# Nanobody variants against HypA

The target was hydrogenase maturation factor HypA from unclassified Candidatus Micrarchaeota.

Target sequence: MILLHEMHLASELIEEARREGDDICEIEAEVGELAPITCEELLEALGKLVDWQVRLSEKQACVKCGCGFAGRPSIVAREHDLVLFKCPKCGRVPKVLEGDAIILKAVLKGGK

Starting nanobody, numbered sequentially along the chain: EVQLVESGGGLVQAGGSLRLSCVASGITIKDAHMAWYRQPPGNERDWVATIGKNAVAYADSVKGRFTVSRDNAKNTLYLQMNSLEPEDTATYYCWDHDIKIWGQGTLVTVSS

Co-folded model of the target and the binder:
Amino acid sequence: MILLHEMHLASELIEEARREGDDICEIEAEVGELAPITCEELLEALGKLVDWQVRLSEKQACVKCGCGFAGRPSIVAREHDLVLFKCPKCGRVPKVLEGDAIILKAVLKGGK
Amino acid sequence: EVQLVESGGGLVQAGGSLRLSCVASGITIKDAHMAWYRQPPGNERDWVATIGKNAVAYADSVKGRFTVSRDNAKNTLYLQMNSLEPEDTATYYCWDHDIKIWGQGTLVTVSS
Repeated sequence: MILLHEMHLASELIEEARREGDDICEIEAEVGELAPITCEELLEALGKLVDWQVRLSEKQACVKCGCGFAGRPSIVAREHDLVLFKCPKCGRVPKVLEGDAIILKAVLKGGK
Repeated sequence: EVQLVESGGGLVQAGGSLRLSCVASGITIKDAHMAWYRQPPGNERDWVATIGKNAVAYADSVKGRFTVSRDNAKNTLYLQMNSLEPEDTATYYCWDHDIKIWGQGTLVTVSS
């Protein structure tokens, strides 16, 4: 089952890719582990919307906490469109440095 | 009766390689959304890799080392596992996302 927010996120990624041209055959993207969608969910949604080749990979998150911790956060729960996380040292919500977004990495156009 | 049957697991030294197979019967897996999951001892099942019609996706921990593929003529899903590490020790499961069935699992043990 594909949720509405998953189709919206996939559509936004497709729109971003199409800004690079009309003759797309493949895209590559990174999906942050704190993003509101998983690789598996995004892959399914993209498959419903385009016939392109799609390569996805997960990106580990990196955070910085006011307590001095820097590194990968403690993931508490994943809901449909929300990831709950905390500093593993002090339990507060740290600043995310990377790993909370879907990032288009490459667009391959026709002619390959 | 619909079944997924995994094989190819075993004991391997760190740095080694294994190829897992998942043979489907009772269904055709061409273009199906299929995945590999793994369950380390005493832990929950973790997503490893997904293959769709025109897409692949990998967990951060396995990207660059594992390759998911499919042979439609043999109705078989594969997981090529290279540069194995002790942390890859787990029971590996085949999953068909479209019809929501699991295989029985195949044990992979990576010794240091």

All structures and outcomes here were computed by structure prediction, and binding was never measured.

## 1. N54T

The CDR2 swap N54T gave a poorer predicted binder than the starting design, which remained the incumbent. Binder N54 had hydrogen-bonded to target Q53 and the backbone of D51, and paired main chain to main chain with target V54. The variant could not be placed reliably, perhaps because threonine is too short to reproduce the amide's bonds.

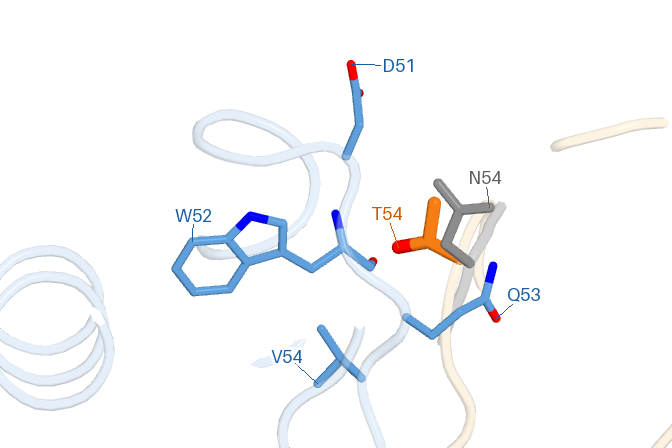
N54T overlaid on the earlier pose near target D51, Q53 and V54, with the old side chain gray, the new one orange and target residues blue. In every panel, a dashed line is a polar contact in that particular model; the discussion ignores those that don't recur across predictions.

## 2. A35R and V56E

Together, A35R and V56E made a poorer predicted binder. Binder A35, in CDR1, had only grazed target E40. Binder V56, in CDR2, had formed backbone hydrogen bonds with target V54 and L56 while resting against R55. Although each new charge had an opposite charge nearby, no dependable complex emerged.

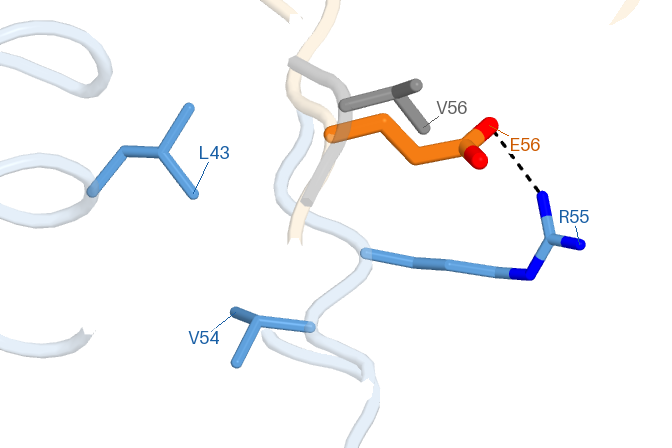
V56E beside target L43, V54 and R55.

## 3. V56A

V56A alone was also a poorer predicted binder, with an uncertain placement. Alanine can make the same backbone bonds as valine, so the side chain probably mattered. Valine favors an extended strand and offered more surface to target R55.

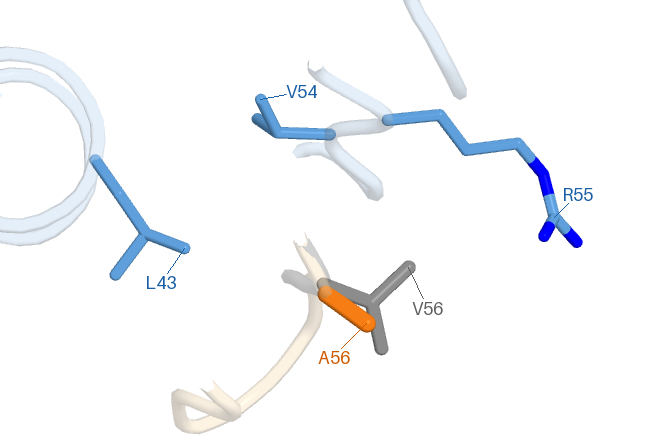
V56A overlaid on the earlier pose, with target L43, V54 and R55.

## 4. A57I

A poorer predicted binder resulted from A57I in CDR2. The binder's alanine had sat against target L56, and the isoleucine variant found no convincing position. The space there may be too shallow for a branched side chain, even a hydrophobic one.

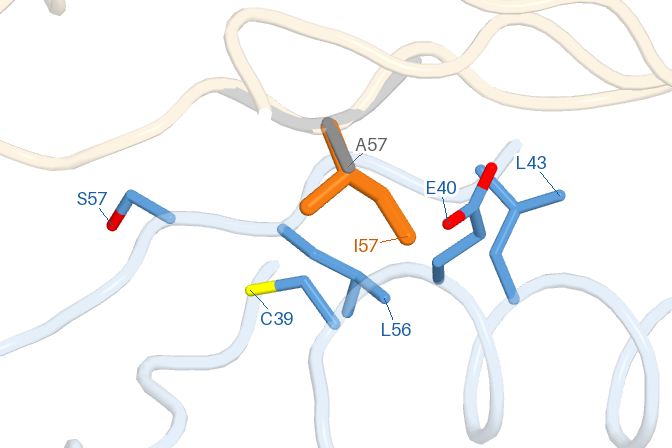
A57I overlaid on the earlier pose, near target C39, L43 and L56.

## 5. V56I and Y58A

Combining V56I with Y58A produced a poorer predicted binder. Both positions belonged to the binder segment running along the target's strand, where Y58 had made backbone bonds to target L56 and E58. Alanine has less strand preference than tyrosine, but the uncertain model could not separate that effect from the added bulk at 56.

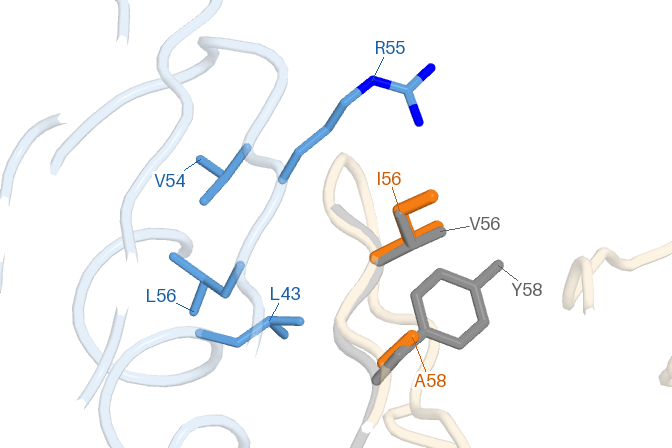
V56I and Y58A, with target V54, R55 and L56.

## 6. T50P and A57V

The variant carrying T50P and A57V was a poorer predicted binder. Binder T50, in CDR2, had hydrogen-bonded to E40 and touched L43 on the target's helix. Proline removes that hydroxyl and tends to disrupt strands, while valine adds branching at 57. Either could explain the lack of a well-defined complex.

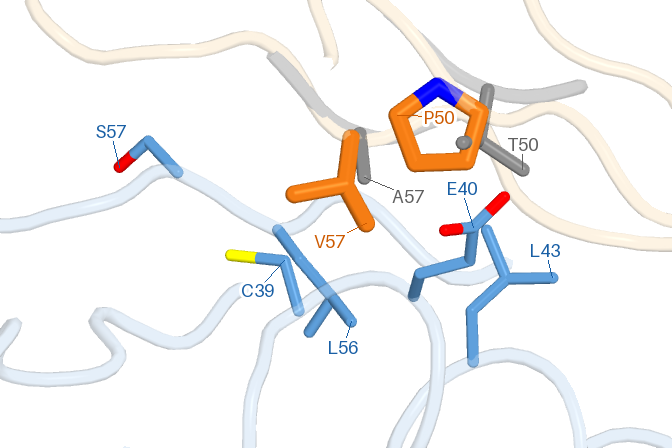
T50P and A57V overlaid on the earlier pose, near target E40, L43 and L56.

## 7. H33R, A57G and H97N

H33R, A57G and H97N jointly gave a poorer predicted binder. Binder H33 (CDR1) had lain against target E44, which H97 (CDR3) only brushed, and A57 had met target L56. The new arrangement was unreliable, leaving each swap's contribution unknown.

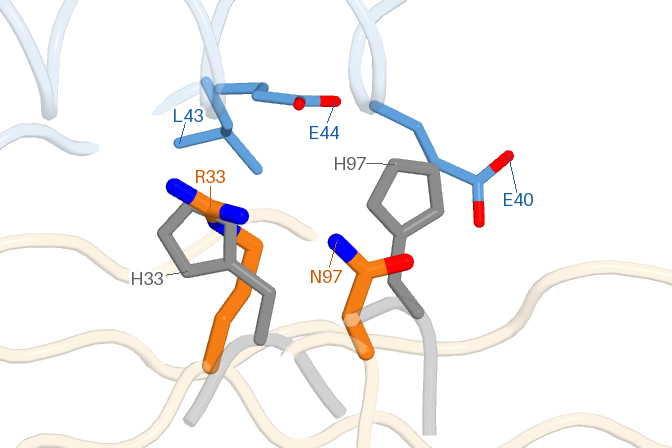
H33R and H97N beside target E40, L43 and E44.

## 8. A55G, A57L and A59M

With A55G, A57L and A59M, all in CDR2, the nanobody was a poorer predicted binder and docked ambiguously. Binder A55 had contacted target L43 and V54, whereas A59 had scarcely reached target E58. Glycine gave up a small hydrophobic contact, and leucine may have crowded target L56.

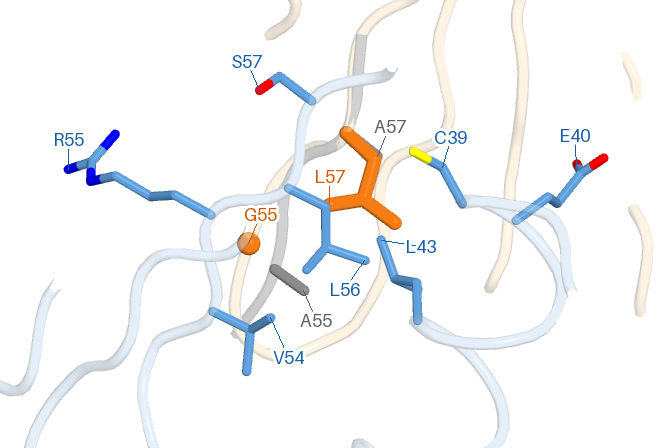
A55G and A57L overlaid on the earlier pose, near target L43, V54 and L56.

## 9. G52M, N54V and H97N

The swaps G52M, N54V and H97N yielded a poorer predicted binder. Methionine added bulk where binder G52, in CDR2, had skimmed target L43, and valine removed the hydrogen-bonding amide at 54. Without a trustworthy structure, neither could be distinguished from the change near target E44 at binder position 97.

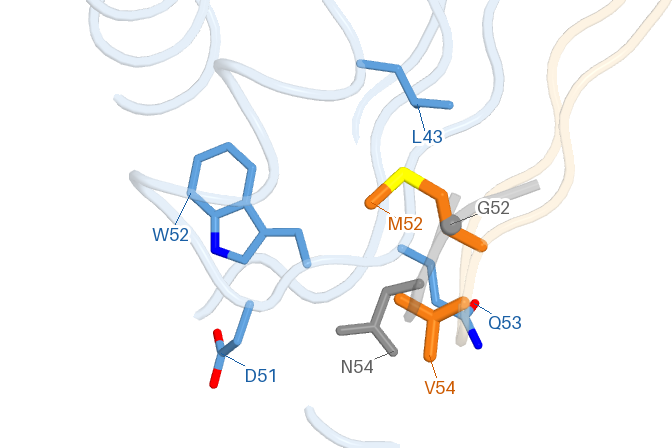
G52M and N54V, with target L43, D51, W52 and Q53.

## 10. H33R and A55S

H33R with A55S was a better predicted binder and became the incumbent. Where histidine had simply touched target E44, binder R33 formed salt bridges with E40 and E44 and a hydrogen bond to the E40 backbone. S55 kept the contacts with target L43 and V54. Binder A57 also reached target L43, and D60 reached K59. Arginine's fit to the acidic helix was a plausible cause, though the swaps were not tested separately.

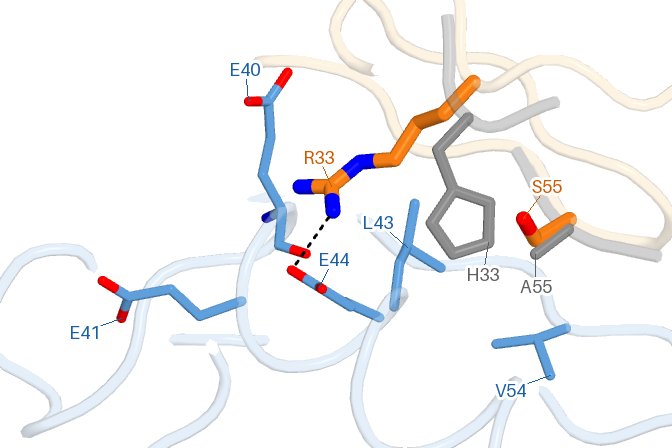
H33R and A55S, with target E40, L43, E44 and V54.

## 11. S55V

S55V gave a far poorer predicted binder. Binder S55 had lain against target L43 and V54, hydrophobic neighbors that might be expected to suit valine, yet the variant had no reliable placement. The contacts did not explain this result.

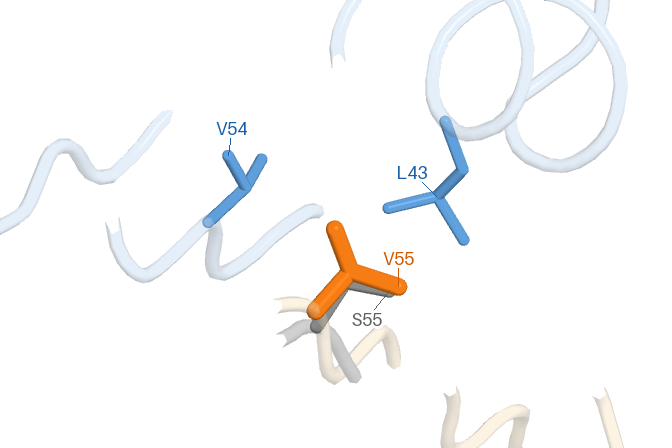
S55V beside target L43 and V54.

## 12. S55V, A57G and Y58W

S55V combined with A57G and Y58W made a far better predicted binder, and all three swaps were carried forward. Binder V55 nestled against target L43 and V54. A57 had contacted target C39, L43 and L56, whereas G57 only grazed the two leucines. W58 retained the backbone bonds to target L56 and E58 and added side-chain contact with R55 and S57. Binder Y37 gained a hydrogen bond to target E40, and N54 lost its bond to Q53 while gaining bonds to the V50 and W52 backbone.

Comparison with variant 11 showed that A57G, Y58W or both changed the result for valine. Glycine may have made room for closer seating, and the broad indole may have stabilized the strand pairing.

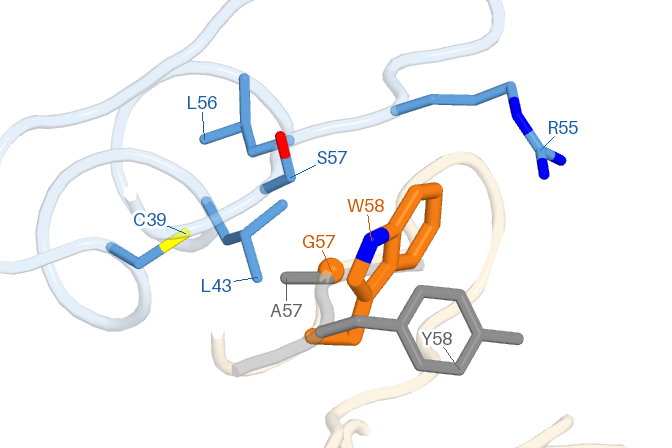
A57G and Y58W, with target C39, L43, R55, L56 and S57.

## 13. A35G, V55I and G57D

A far poorer predicted binder came from A35G, V55I and G57D. Glycine trimmed a marginal contact with target E40, isoleucine enlarged the residue facing target L43 and V54, and aspartate brought charge beside target L43 and L56. Crowding or burial of that charge could account for the ill-defined complex.

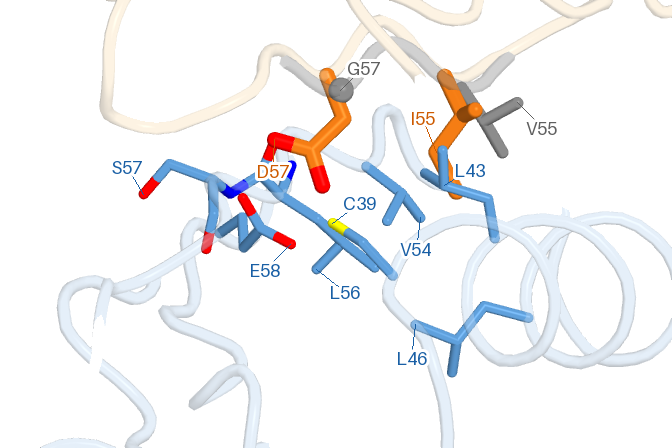
V55I and G57D overlaid on the earlier pose, near target L43, V54 and L56.

## 14. R33Q

The single swap R33Q produced a far better predicted binder, which took over as the incumbent. In the preceding incumbent, binder R33 had formed a salt bridge with target E44. Q33 still lay against E44 but hydrogen-bonded to the backbone of E40 and E44. Binder H97 gained contact and a hydrogen bond with E44, while W47 lost a bond to E40. The shorter, neutral amide may have fitted the helix more closely and freed E44 for H97. Charge pairing at 33 was evidently dispensable in the model.

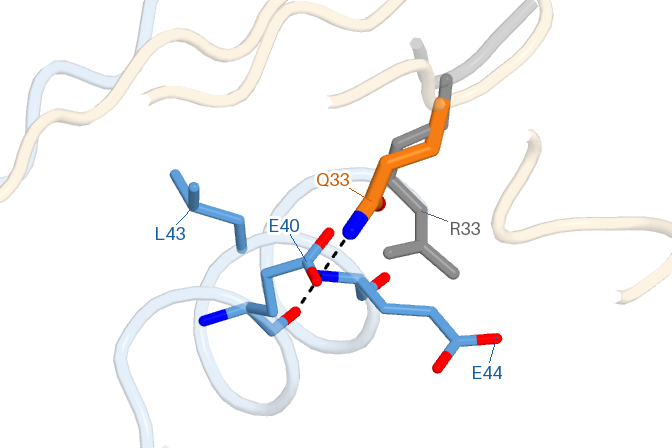
R33Q beside target E40, L43 and E44.

## 15. N54L and W58T

N54L with W58T was a far poorer predicted binder, although the main-chain pairing survived at both positions. Binder L54 touched target D51, W52 and Q53 but lacked asparagine's bonds to the V50 and W52 backbone. T58 lost the indole's contacts with target R55 and S57. Binder D60 shifted from target Q60 to a backbone bond with E58, W47 gained contact with E58, and D98 came close to the like-charged target E44. Strand pairing alone therefore seemed insufficient.

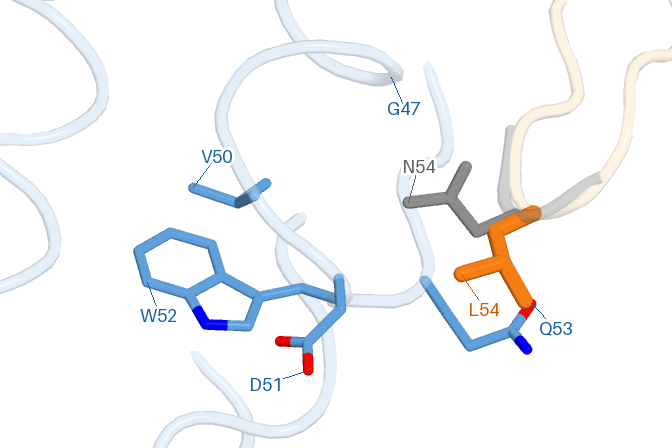
N54L with target V50, D51, W52 and Q53.

## 16. Q33V, V55P and G57R

Introducing Q33V, V55P and G57R left a far poorer predicted binder that could not be positioned with confidence. Valine lacks the amide that had bonded to the backbone of target E40 and E44. Proline could have distorted the binder's pairing strand, and arginine put a long, charged side chain beside target L43 and L56.

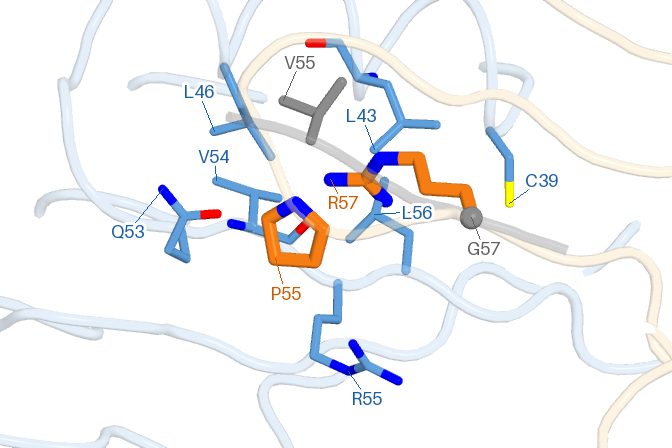
V55P and G57R overlaid on the earlier pose, near target L43, V54 and L56.

## 17. Q33N, N54R and G57F

The variant with Q33N, N54R and G57F was a far poorer predicted binder, and its placement was doubtful. Asparagine at 33 may have been too short to reach the target's helix backbone. Arginine replaced the compact amide bonded to target V50 and W52, and phenylalanine added a ring where glycine had lain near the target's leucines.

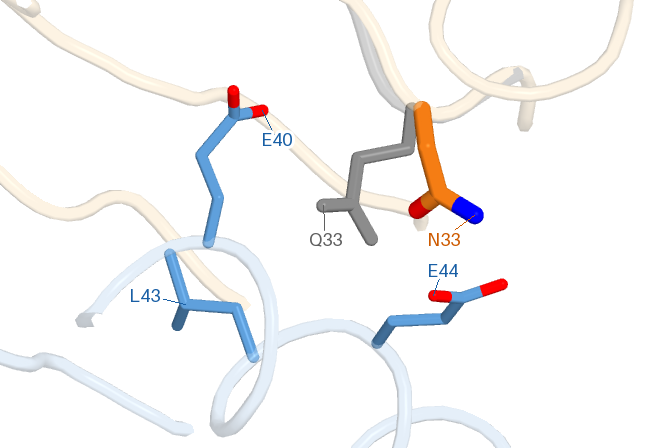
Q33N overlaid on the earlier pose, with target E40, L43 and E44.

## 18. Q33P, A35D and V56N

Q33P, A35D and V56N together gave a far poorer predicted binder with no clear binding mode. Proline could not donate glutamine's hydrogen bonds, aspartate placed negative charge near target E40, and asparagine replaced the strand-favoring valine beside target R55. Any of these could have contributed.

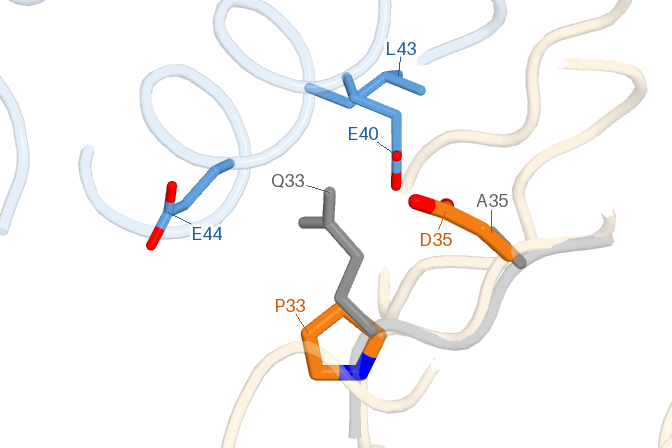
Q33P and A35D overlaid on the earlier pose, near target E40, L43 and E44.

## 19. V55F, G57Y and A59Y

The aromatic swaps V55F, G57Y and A59Y made a far poorer predicted binder. The original binder residues had faced target L43 and V54, L43 and L56, and E58, respectively. The rings may have held CDR2 away from the target's strand, but the model was too uncertain to show this.

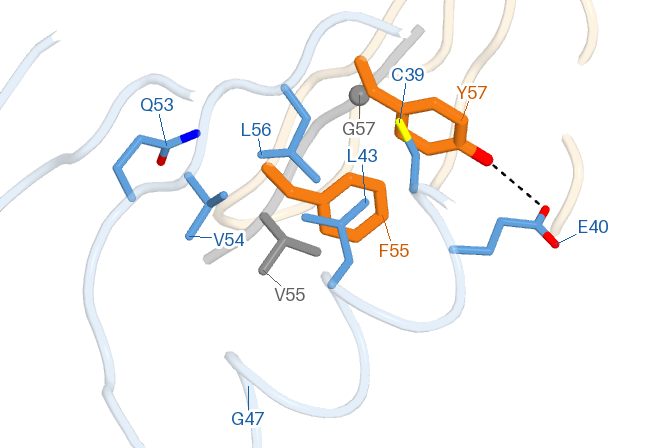
V55F and G57Y, with target C39, L43, V54 and L56.

## The final design and what the predictions favor

Variant 14 was the best overall, a far better predicted binder than the start, with a confidently modelled interface. Its net swaps were H33Q, A55V, A57G and Y58W.

Final sequence: EVQLVESGGGLVQAGGSLRLSCVASGITIKDAQMAWYRQPPGNERDWVATIGKNVVGWADSVKGRFTVSRDNAKNTLYLQMNSLEPEDTATYYCWDHDIKIWGQGTLVTVSS

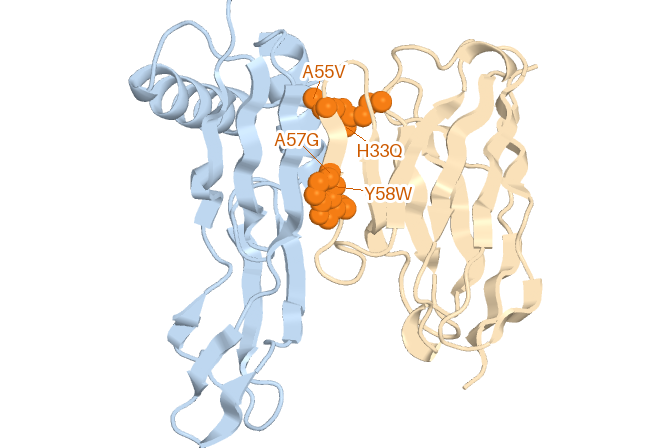
The final complex, with the target pale blue, the binder pale orange and side chains that differ from the start as orange spheres.

The predictions favored a CDR2 that pairs through its backbone with target V54, L56 and E58. Along it, they preferred asparagine at binder position 54 to bond to the adjoining target loop, and valine at 56 against target R55. Valine at 55 suited target L43 and V54, but only in the company of glycine at 57 and tryptophan at 58, whose ring covered target R55 and S57. Binder D60 extended the interface to target E58 and Q60.

On the target's acidic helix, the predictions favored hydrogen-bond donors. Glutamine at binder position 33 bonded to the backbone and outperformed arginine, Y37 and T50 engaged target E40, and H97 engaged E44. Binder W47 added contact with target C39 and E40.

The predictions disfavored replacing binder N54 or V56 and enlarging position 57 beyond alanine. Variants with proline at 33, 50 or 55, a charge at 35, or a residue larger than valine at 55 were also poorer predicted binders, though always with other swaps present. Neighboring positions were best judged together, since the same valine at 55 had opposite outcomes in different settings.